# Fitting a nanobody to a DUF4625 protein

Target, a DUF4625 domain-containing protein from Bacteroidota: MKKLLLFIFVLGAVNMACTDRDDDPTAVNIRIKNSSTIQFDEVVVGDEEHLYEDLAQDSFSEYKEYEMAYRYAYIRITSGEESFVLQPIDFVGEEELPFGLYTYDLNLTEEGEVTLEFVID

Starting nanobody: QVQLQESGGGLVQAGGSLRLSCAASGGTSNLLVMAWFRQAPGKAREFAAGIVIRDSGADYEDSVKGRFTISRDNAKNTMYLQMNSLKPEDTAVYYCAATIFGRSVRISRDESYQYWGKGTQVTVSS

This is the structural model for those sequences.
């Protein structure tokens, strides 16, 4: 009886430990996820010092270091000949992020509105 | 309240140039994007060019790319459209548009814009 072949699939769950902040004591690290259905050729976060490039749909960028960041930011996305911009008003979510790893998960509505979901990694 | 005033339209022969201006006034500290749209007789209003105030990033509609240049004078709150190599197909009323912080903006889409000028006529003769 070869009934055992179908169920041996349980092993290999990898539990990642949280990043030890002593190994990265001076940085807020932020990456982009492109959750939209289009290519992001460029994503600017805040200003040109934080430029992410060449993000295929459903992919993540590398992390970039920030001296200071928040749960929200100015976002400019360029895809081909199109640009999409989000500028929050006021100090929405004003506490500076502690050192750590974060994702700005970006999407576009059908009408081209930029959405940002903040994720603690 | 942002108010927009266009100027610089007129009659020009094909191959010629014009420079449009859009002066912004009233509540301009939170300007996010300014743009030029145009409307030819019997057609829908269409995007021509737009500029992001924060970083001067500029977008162009394909039919004007390489011929039109959008720019802004930060000190005067004035946006310009330099139009070179004009064609009869460029004949339209040109509208200045703007929006402020707190919105998500697709730069080419007229629904993104809250404030509009009255327009300036550009006529390109054969």
């Amino acid at each position: 009886m070869k009934k055992l072949l179908l169920f041996i699939f349980v092993l290999g769950a990898v539990n990642m430990a949280c990043t030890d902040r002593d190994d990265d004591p001076t940085a807020v690290n932020i990456r982009i996820k492109n959750s939209s259905t289009i290519q992001f050729d460029e994503v600017v976060v805040g200003d040109e010092e934080h430029l992410y490039e060449d993000l295929a749909q459903d992919s993540f960028s590398e992390y970039k270091e920030y001296e200071m960041a928040y749960r929200y930011a100015y976002i400019r996305i360029t895809s081909g000949e199109e640009s999409f911009v989000l500028q929050p008003i006021d100090f929405v979510g004003e506490e500076e992020l502690p050192f750590g790893l974060y994702t700005y998960d970006l999407n576009l509505t059908e009408e081209g509105e930029v959405t940002l979901e903040f994720v603690i990694d | 309240q942002v108010q927009l005033q266009e100027s610089g339209g007129g009659l020009v022969q094909a191959g010629g140039s014009l420079r449009l201006s859009c002066a912004a006034s009233g509540g301009t500290s939170n300007l996010l994007v300014m743009a030029w749209f145009r409307q030819a007789p019997g057609k829908a209003r269409e995007f021509a060019a737009g500029i992001v105030i924060r970083d001067s990033g500029a977008d162009y509609e394909d039919s004007v790319k390489g011929r039109f240049t959008i720019s802004r004078d930060n000190a005067k709150n004035t946006m310009y459209l330099q139009m070179n190599s004009l064609k009869p197909e460029d004949t339209a009323v040109y509208y200045c548009a703007a929006t402020i912080f707190g919105r998500s903006v697709r730069i080419s889409r007229d629904e993104s814009y809250q404030y509009w000028g009255k327009g300036t006529q550009v006529t390109v003769s054969s």

The site centers on a target strand running from E82 to Q87, with Y74 and R76 on one side and E111 to V114 on the other. The binder's CDR3 pairs with that strand through backbone hydrogen bonds, while CDR1 and CDR2 lie alongside.

All structures and outcomes here are computed, and none has been checked by experiment. Numbering is sequential along each chain, with no antibody scheme. Every edit is in the binder, and each mutant is compared with the reference, the best design so far.

## CDR2 and CDR3 along the strand

Problem: Would D to S at position 55, D to A at 59, F to M at 101 and S to Y at 108 help or hurt the interaction?

Solution: Hurt, badly, by prediction. The mutant has no reliable placement. In the reference, D55 bonds with target Y74 and R76, D59 with S83 and S108 with E82, while F101 rests on Q87 and I89. Disturbing so many polar partners may be too much.

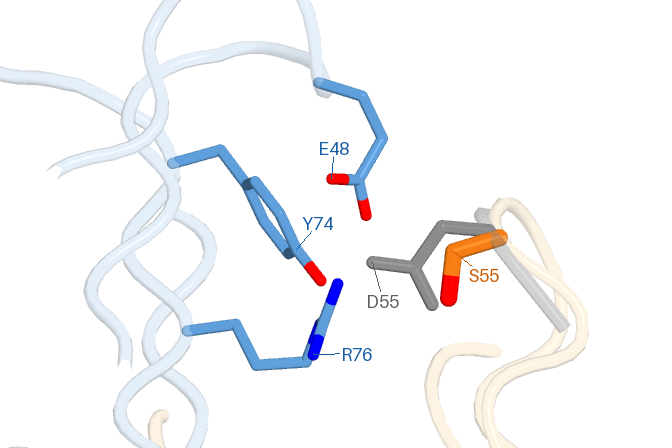
D to S at position 55, overlaid on the earlier pose near target E48, Y74 and R76, with the old side chain gray, the new orange and the target blue. Dashes in these pictures mark polar contacts in a single prediction; the text goes by what most predictions agree on, which may be fewer bonds.

Problem: Will the target be bound less tightly after L to I at position 32, S to A at 104, V to S at 105 and R to S at 106?

Solution: Yes, much less tightly, the model predicts, and no clear pose emerges. Serine probably cannot replace R106, which pairs with target E82 and lies against F84. Alanine also lacks the hydroxyl S104 can offer the backbone of target V114.

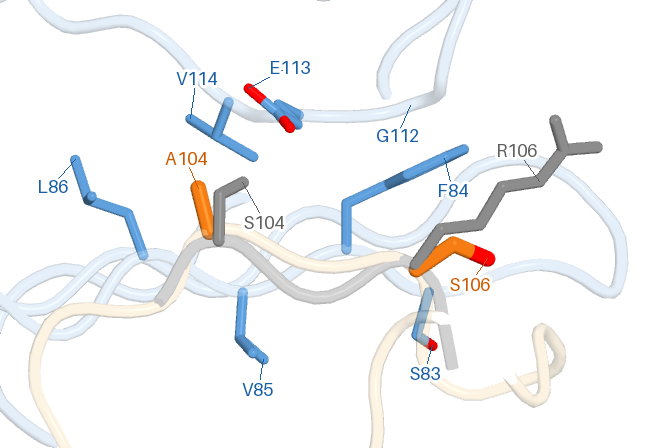
S to A at position 104 and R to S at 106, near target F84, E113 and V114.

Problem: How's binding affected by L to G at position 32, V to Y at 52, D to E at 59 and R to P at 106?

Solution: Very negatively, in prediction, with the pose uncertain. Glycine removes the side chain covering target V85 and Q87. Proline may distort the stretch between binder V105 and I107, which both pair with the target's backbone.

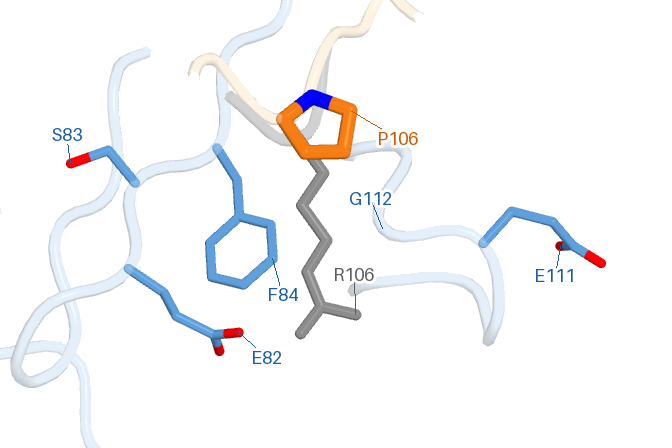
R to P at position 106, near target E82, S83 and F84.

Problem: Is R to L at position 54, with S to D at 104, I to T at 107 and R to W at 109, an upgrade?

Solution: No, a large predicted downgrade. L54 loses arginine's hydrogen bonds to target G46 and Q87, T107 loses contact with V85, and W109 gives up the salt bridge to E111. D104 puts a negative charge beside target E113, which likely repels it.

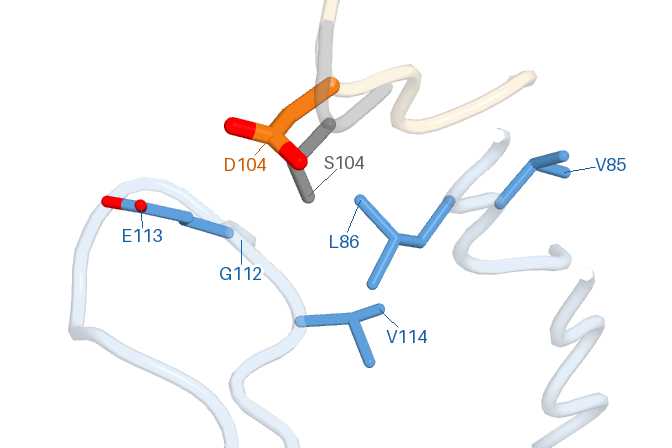
S to D at position 104, near target E113 and V114.

## The loops around target V85 and Q87

Problem: Would L to Y at position 32, F to K at 101, R to N at 103 and R to K at 106 count as affinity-maturing?

Solution: Yes, predicted affinity matures, and this mutant becomes the reference. Y32 keeps leucine's contacts with target V85 and Q87 and adds a hydrogen bond to the V85 backbone. K101 touches Q87 but not I89, N103 stays peripheral, and K106 lies on E82 and F84 without the former salt bridge. The new hydrogen bond is a plausible contributor, but no edit is tested alone.

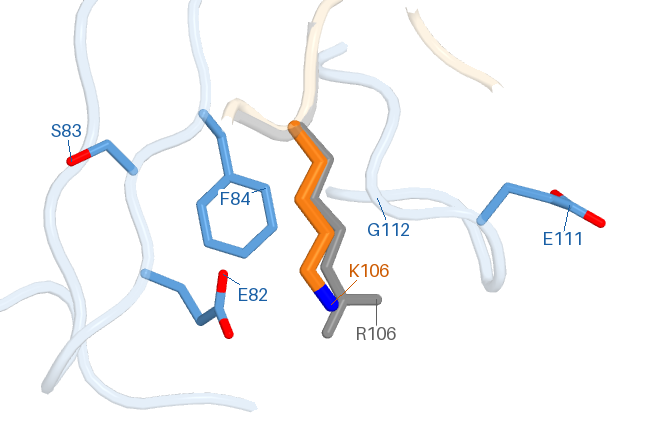
R to K at position 106, near target E82 and F84.

Problem: How does the mutant with V to L at position 52, R to K at 54, D to G at 55 and G to E at 57 compare with the reference?

Solution: It falls far short in predicted affinity and finds no dependable pose. In the reference, V52, R54 and D55 all meet target Y74, and R54 bonds to the G46 backbone. Keeping a positive charge at 54 is not enough to rescue this reshaped CDR2.

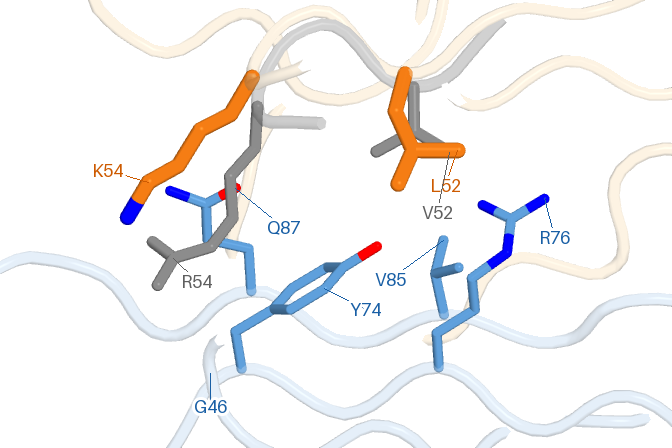
R to K at position 54 and V to L at 52, overlaid on the earlier pose near target G46, Y74 and V85.

Problem: Would Y to F at position 32, R to E at 54, G to L at 57 and K to I at 106 help or hurt?

Solution: Hurt, by a wide computed margin. F32 touches more target residues but loses the hydrogen bond to V85, and E54 loses the one to G46. L57 reaches target E48 and R76, while I106 trades E82 for G112. Extra packing apparently cannot repay the lost polar contacts.

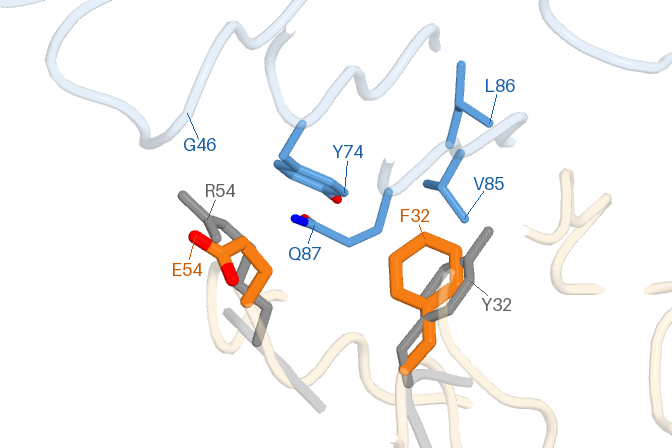
Y to F at position 32 and R to E at 54, near target G46, Y74, V85 and Q87.

Problem: Will binding be looser after D to Y at position 55, A to R at 58, G to Q at 102 and S to L at 104?

Solution: Yes, far looser in the model, which cannot place the binder with confidence. All four side chains grow. Crowding is plausible at 102 and 104, where small residues sit close enough to bond with the backbone of target Q87 and V114.

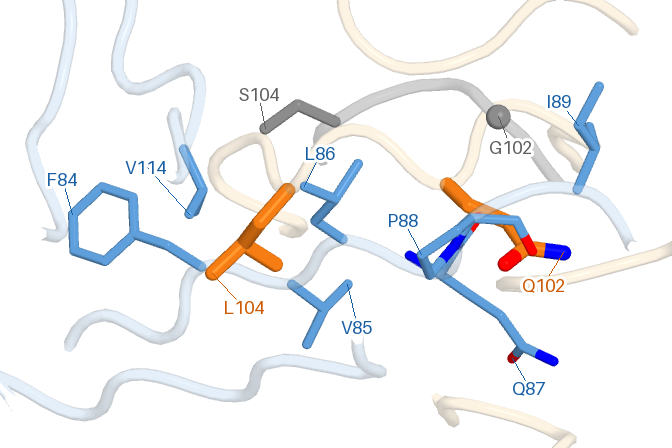
S to L at position 104 and G to Q at 102, overlaid on the earlier pose near target L86, Q87 and V114.

Problem: How's binding affected by N to Y at position 103, V to L at 105, K to W at 106 and I to T at 107?

Solution: Predicted binding suffers heavily, and the pose is unresolved. Reference residues V105 and I107 pair with the backbone of target V85 and S83. Added bulk may upset that pairing, and threonine offers V85 less hydrophobic surface than isoleucine.

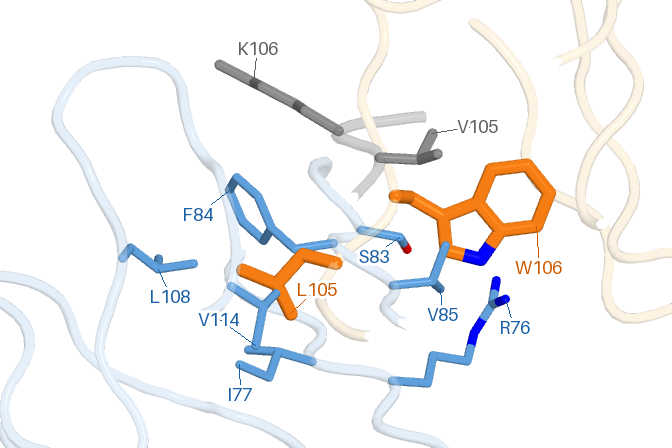
V to L at position 105 and K to W at 106, overlaid on the earlier pose near target S83, F84 and V85.

## CDR2 and the patch around target R76

Problem: Is G to F at position 57 an upgrade?

Solution: Yes, a predicted upgrade, and the new reference. Glycine only grazes target R76, whereas the phenylalanine ring lies against R76, T78 and S83. Binder V52 also gains contact with target V85. This lone edit earns the credit, probably because a flat ring covers unused surface and suits arginine's planar, charged tip.

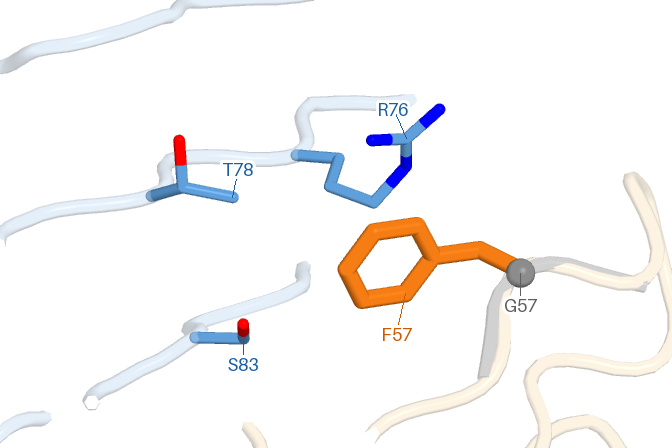
G to F at position 57, near target R76, T78 and S83.

Problem: Would V to M at position 52, F to S at 57, D to L at 59 and K to Q at 106 mature affinity?

Solution: No, computed affinity erodes sharply. S57 hardly reaches target R76, M52 shifts from Y74 to R76, and L59 cannot hydrogen-bond to S83. Binder Y32 and D55 lose their bonds to target V85 and Y74. Q106 gains one to target E82, evidently too little compensation.

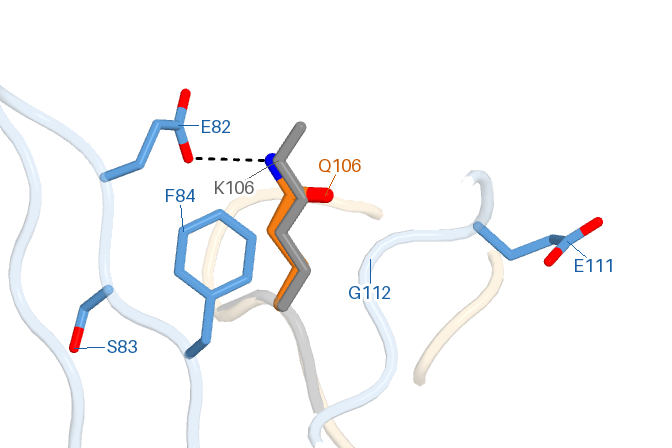
K to Q at position 106, near target E82 and F84.

Problem: How does D to Q at position 55, with F to L at 57, I to Q at 107 and R to Q at 109, compare with the reference?

Solution: It falls well short in prediction, with no trustworthy pose. Target R76 is denied both the charge of D55 and the ring of F57, a possible cause. Glutamine also replaces the side chains resting on target V85 and E111.

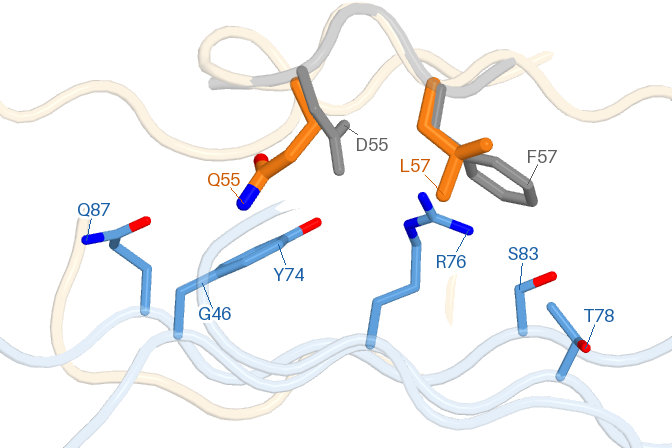
F to L at position 57 and D to Q at 55, overlaid on the earlier pose near target Y74, R76 and S83.

## CDR3 against the target backbone

Problem: Would V to A at position 105 help or hurt?

Solution: Neither, really, by prediction, so the reference stays. Alanine loses valine's packing on target V85 but keeps the backbone hydrogen bond. Binder S104 gains a bond to that residue's backbone, while V52 loses touch with it. Position 105 seems to contribute mainly through its main chain.

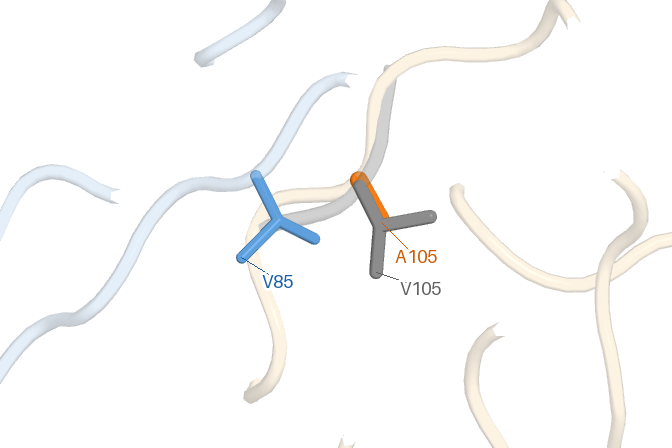
V to A at position 105, beside target V85.

Problem: Will the target be bound less tightly after A to T at position 58, T to V at 99, V to A at 105 and D to S at 110?

Solution: No, more tightly in the model, and this mutant becomes the reference. Binder S104 gains contacts with target V85 and L86, and K106 with G112, though R109 loses its bond to the E111 backbone. A105 is neutral alone, and the other three make no steady target contact, so the contacts leave the gain largely unexplained. They may adjust loop shape, or removing D110's charge may help near an acidic surface.

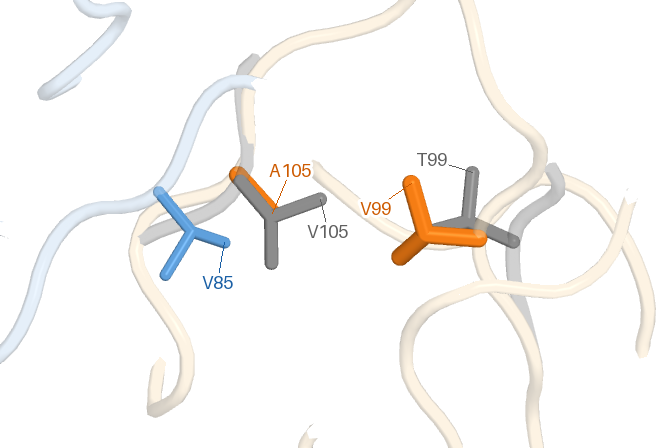
V to A at position 105 and T to V at 99, with target V85.

Problem: How's binding affected by F to G at position 57, N to I at 103, A to V at 105 and R to P at 109?

Solution: Strongly negatively, as modelled, and the placement is uncertain. Valine has already been tolerated at 105. Likelier causes are losing the ring on target R76 and S83, and putting a rigid proline where R109 meets target E111.

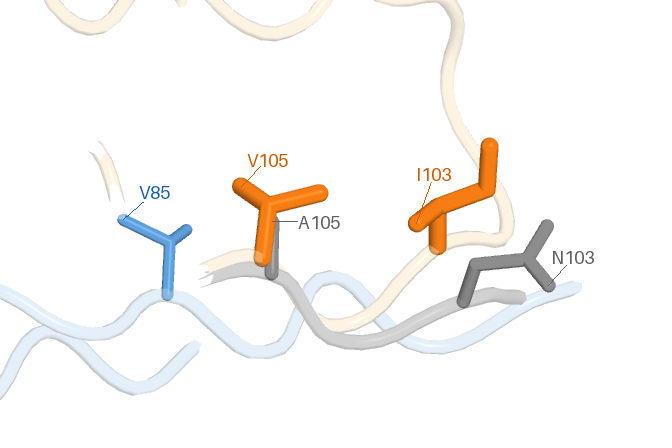
A to V at position 105 and N to I at 103, with target V85.

Problem: Is F to Y at position 57, with D to E at 59, G to H at 102 and S to F at 104, an upgrade?

Solution: No, a steep predicted downgrade, without a convincing pose. The edits at 57 and 59 are conservative. Rings at 102 and 104 are more suspect, since they may crowd backbone contacts with target Q87, V85 and V114.

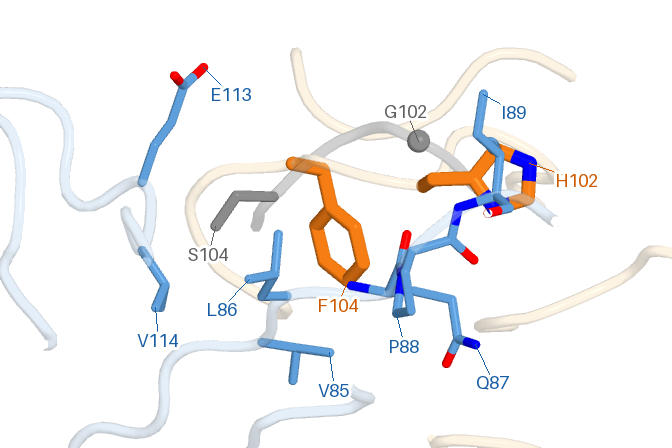
G to H at position 102 and S to F at 104, overlaid on the earlier pose near target V85, Q87 and V114.

## The whole interface

The best design is the mutant that brings in T58, V99, A105 and S110, carrying Y32, F57, K101, N103 and K106 forward. It is predicted to bind far better than the start, in a confident pose where K101 also forms a salt bridge with target D90.

Final nanobody: QVQLQESGGGLVQAGGSLRLSCAASGGTSNLYVMAWFRQAPGKAREFAAGIVIRDSFTDYEDSVKGRFTISRDNAKNTMYLQMNSLKPEDTAVYYCAAVIKGNSAKISRSESYQYWGKGTQVTVSS

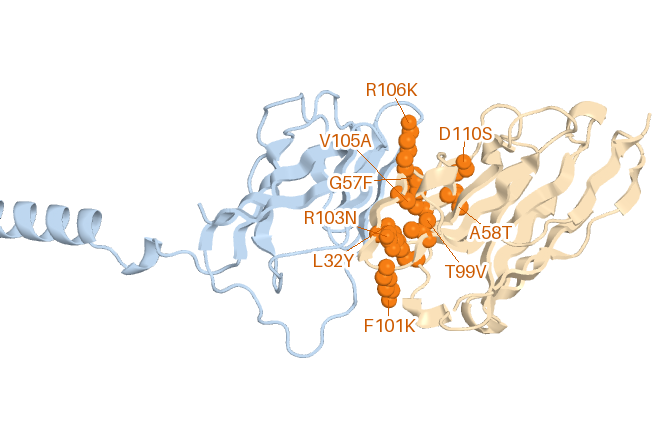
The final complex, with the target pale blue, the binder pale orange and side chains that differ from the start as orange spheres.

The predictions favor a CDR3 whose positions 102, 105 and 107 pair with the backbone of target Q87, V85 and S83. They favor small residues in that stretch (G102, S104, and alanine or valine at 105) and a hydrophobic I107. Long, positive side chains at binder 101, 106 and 109 suit the target's acidic D90, E82 and E111.

Beside the strand, they favor binder Y32 bonding to target V85, R54 reaching G46, D55 meeting Y74 and R76, and a phenylalanine at 57 covering R76. Of these, only F57 is supported by an isolated edit.

They disfavor bulk at 102 and 104, acid near target E113, proline at 106 or 109, and stripping CDR2's polar contacts. Those cautions come from grouped edits, so each remains an inference.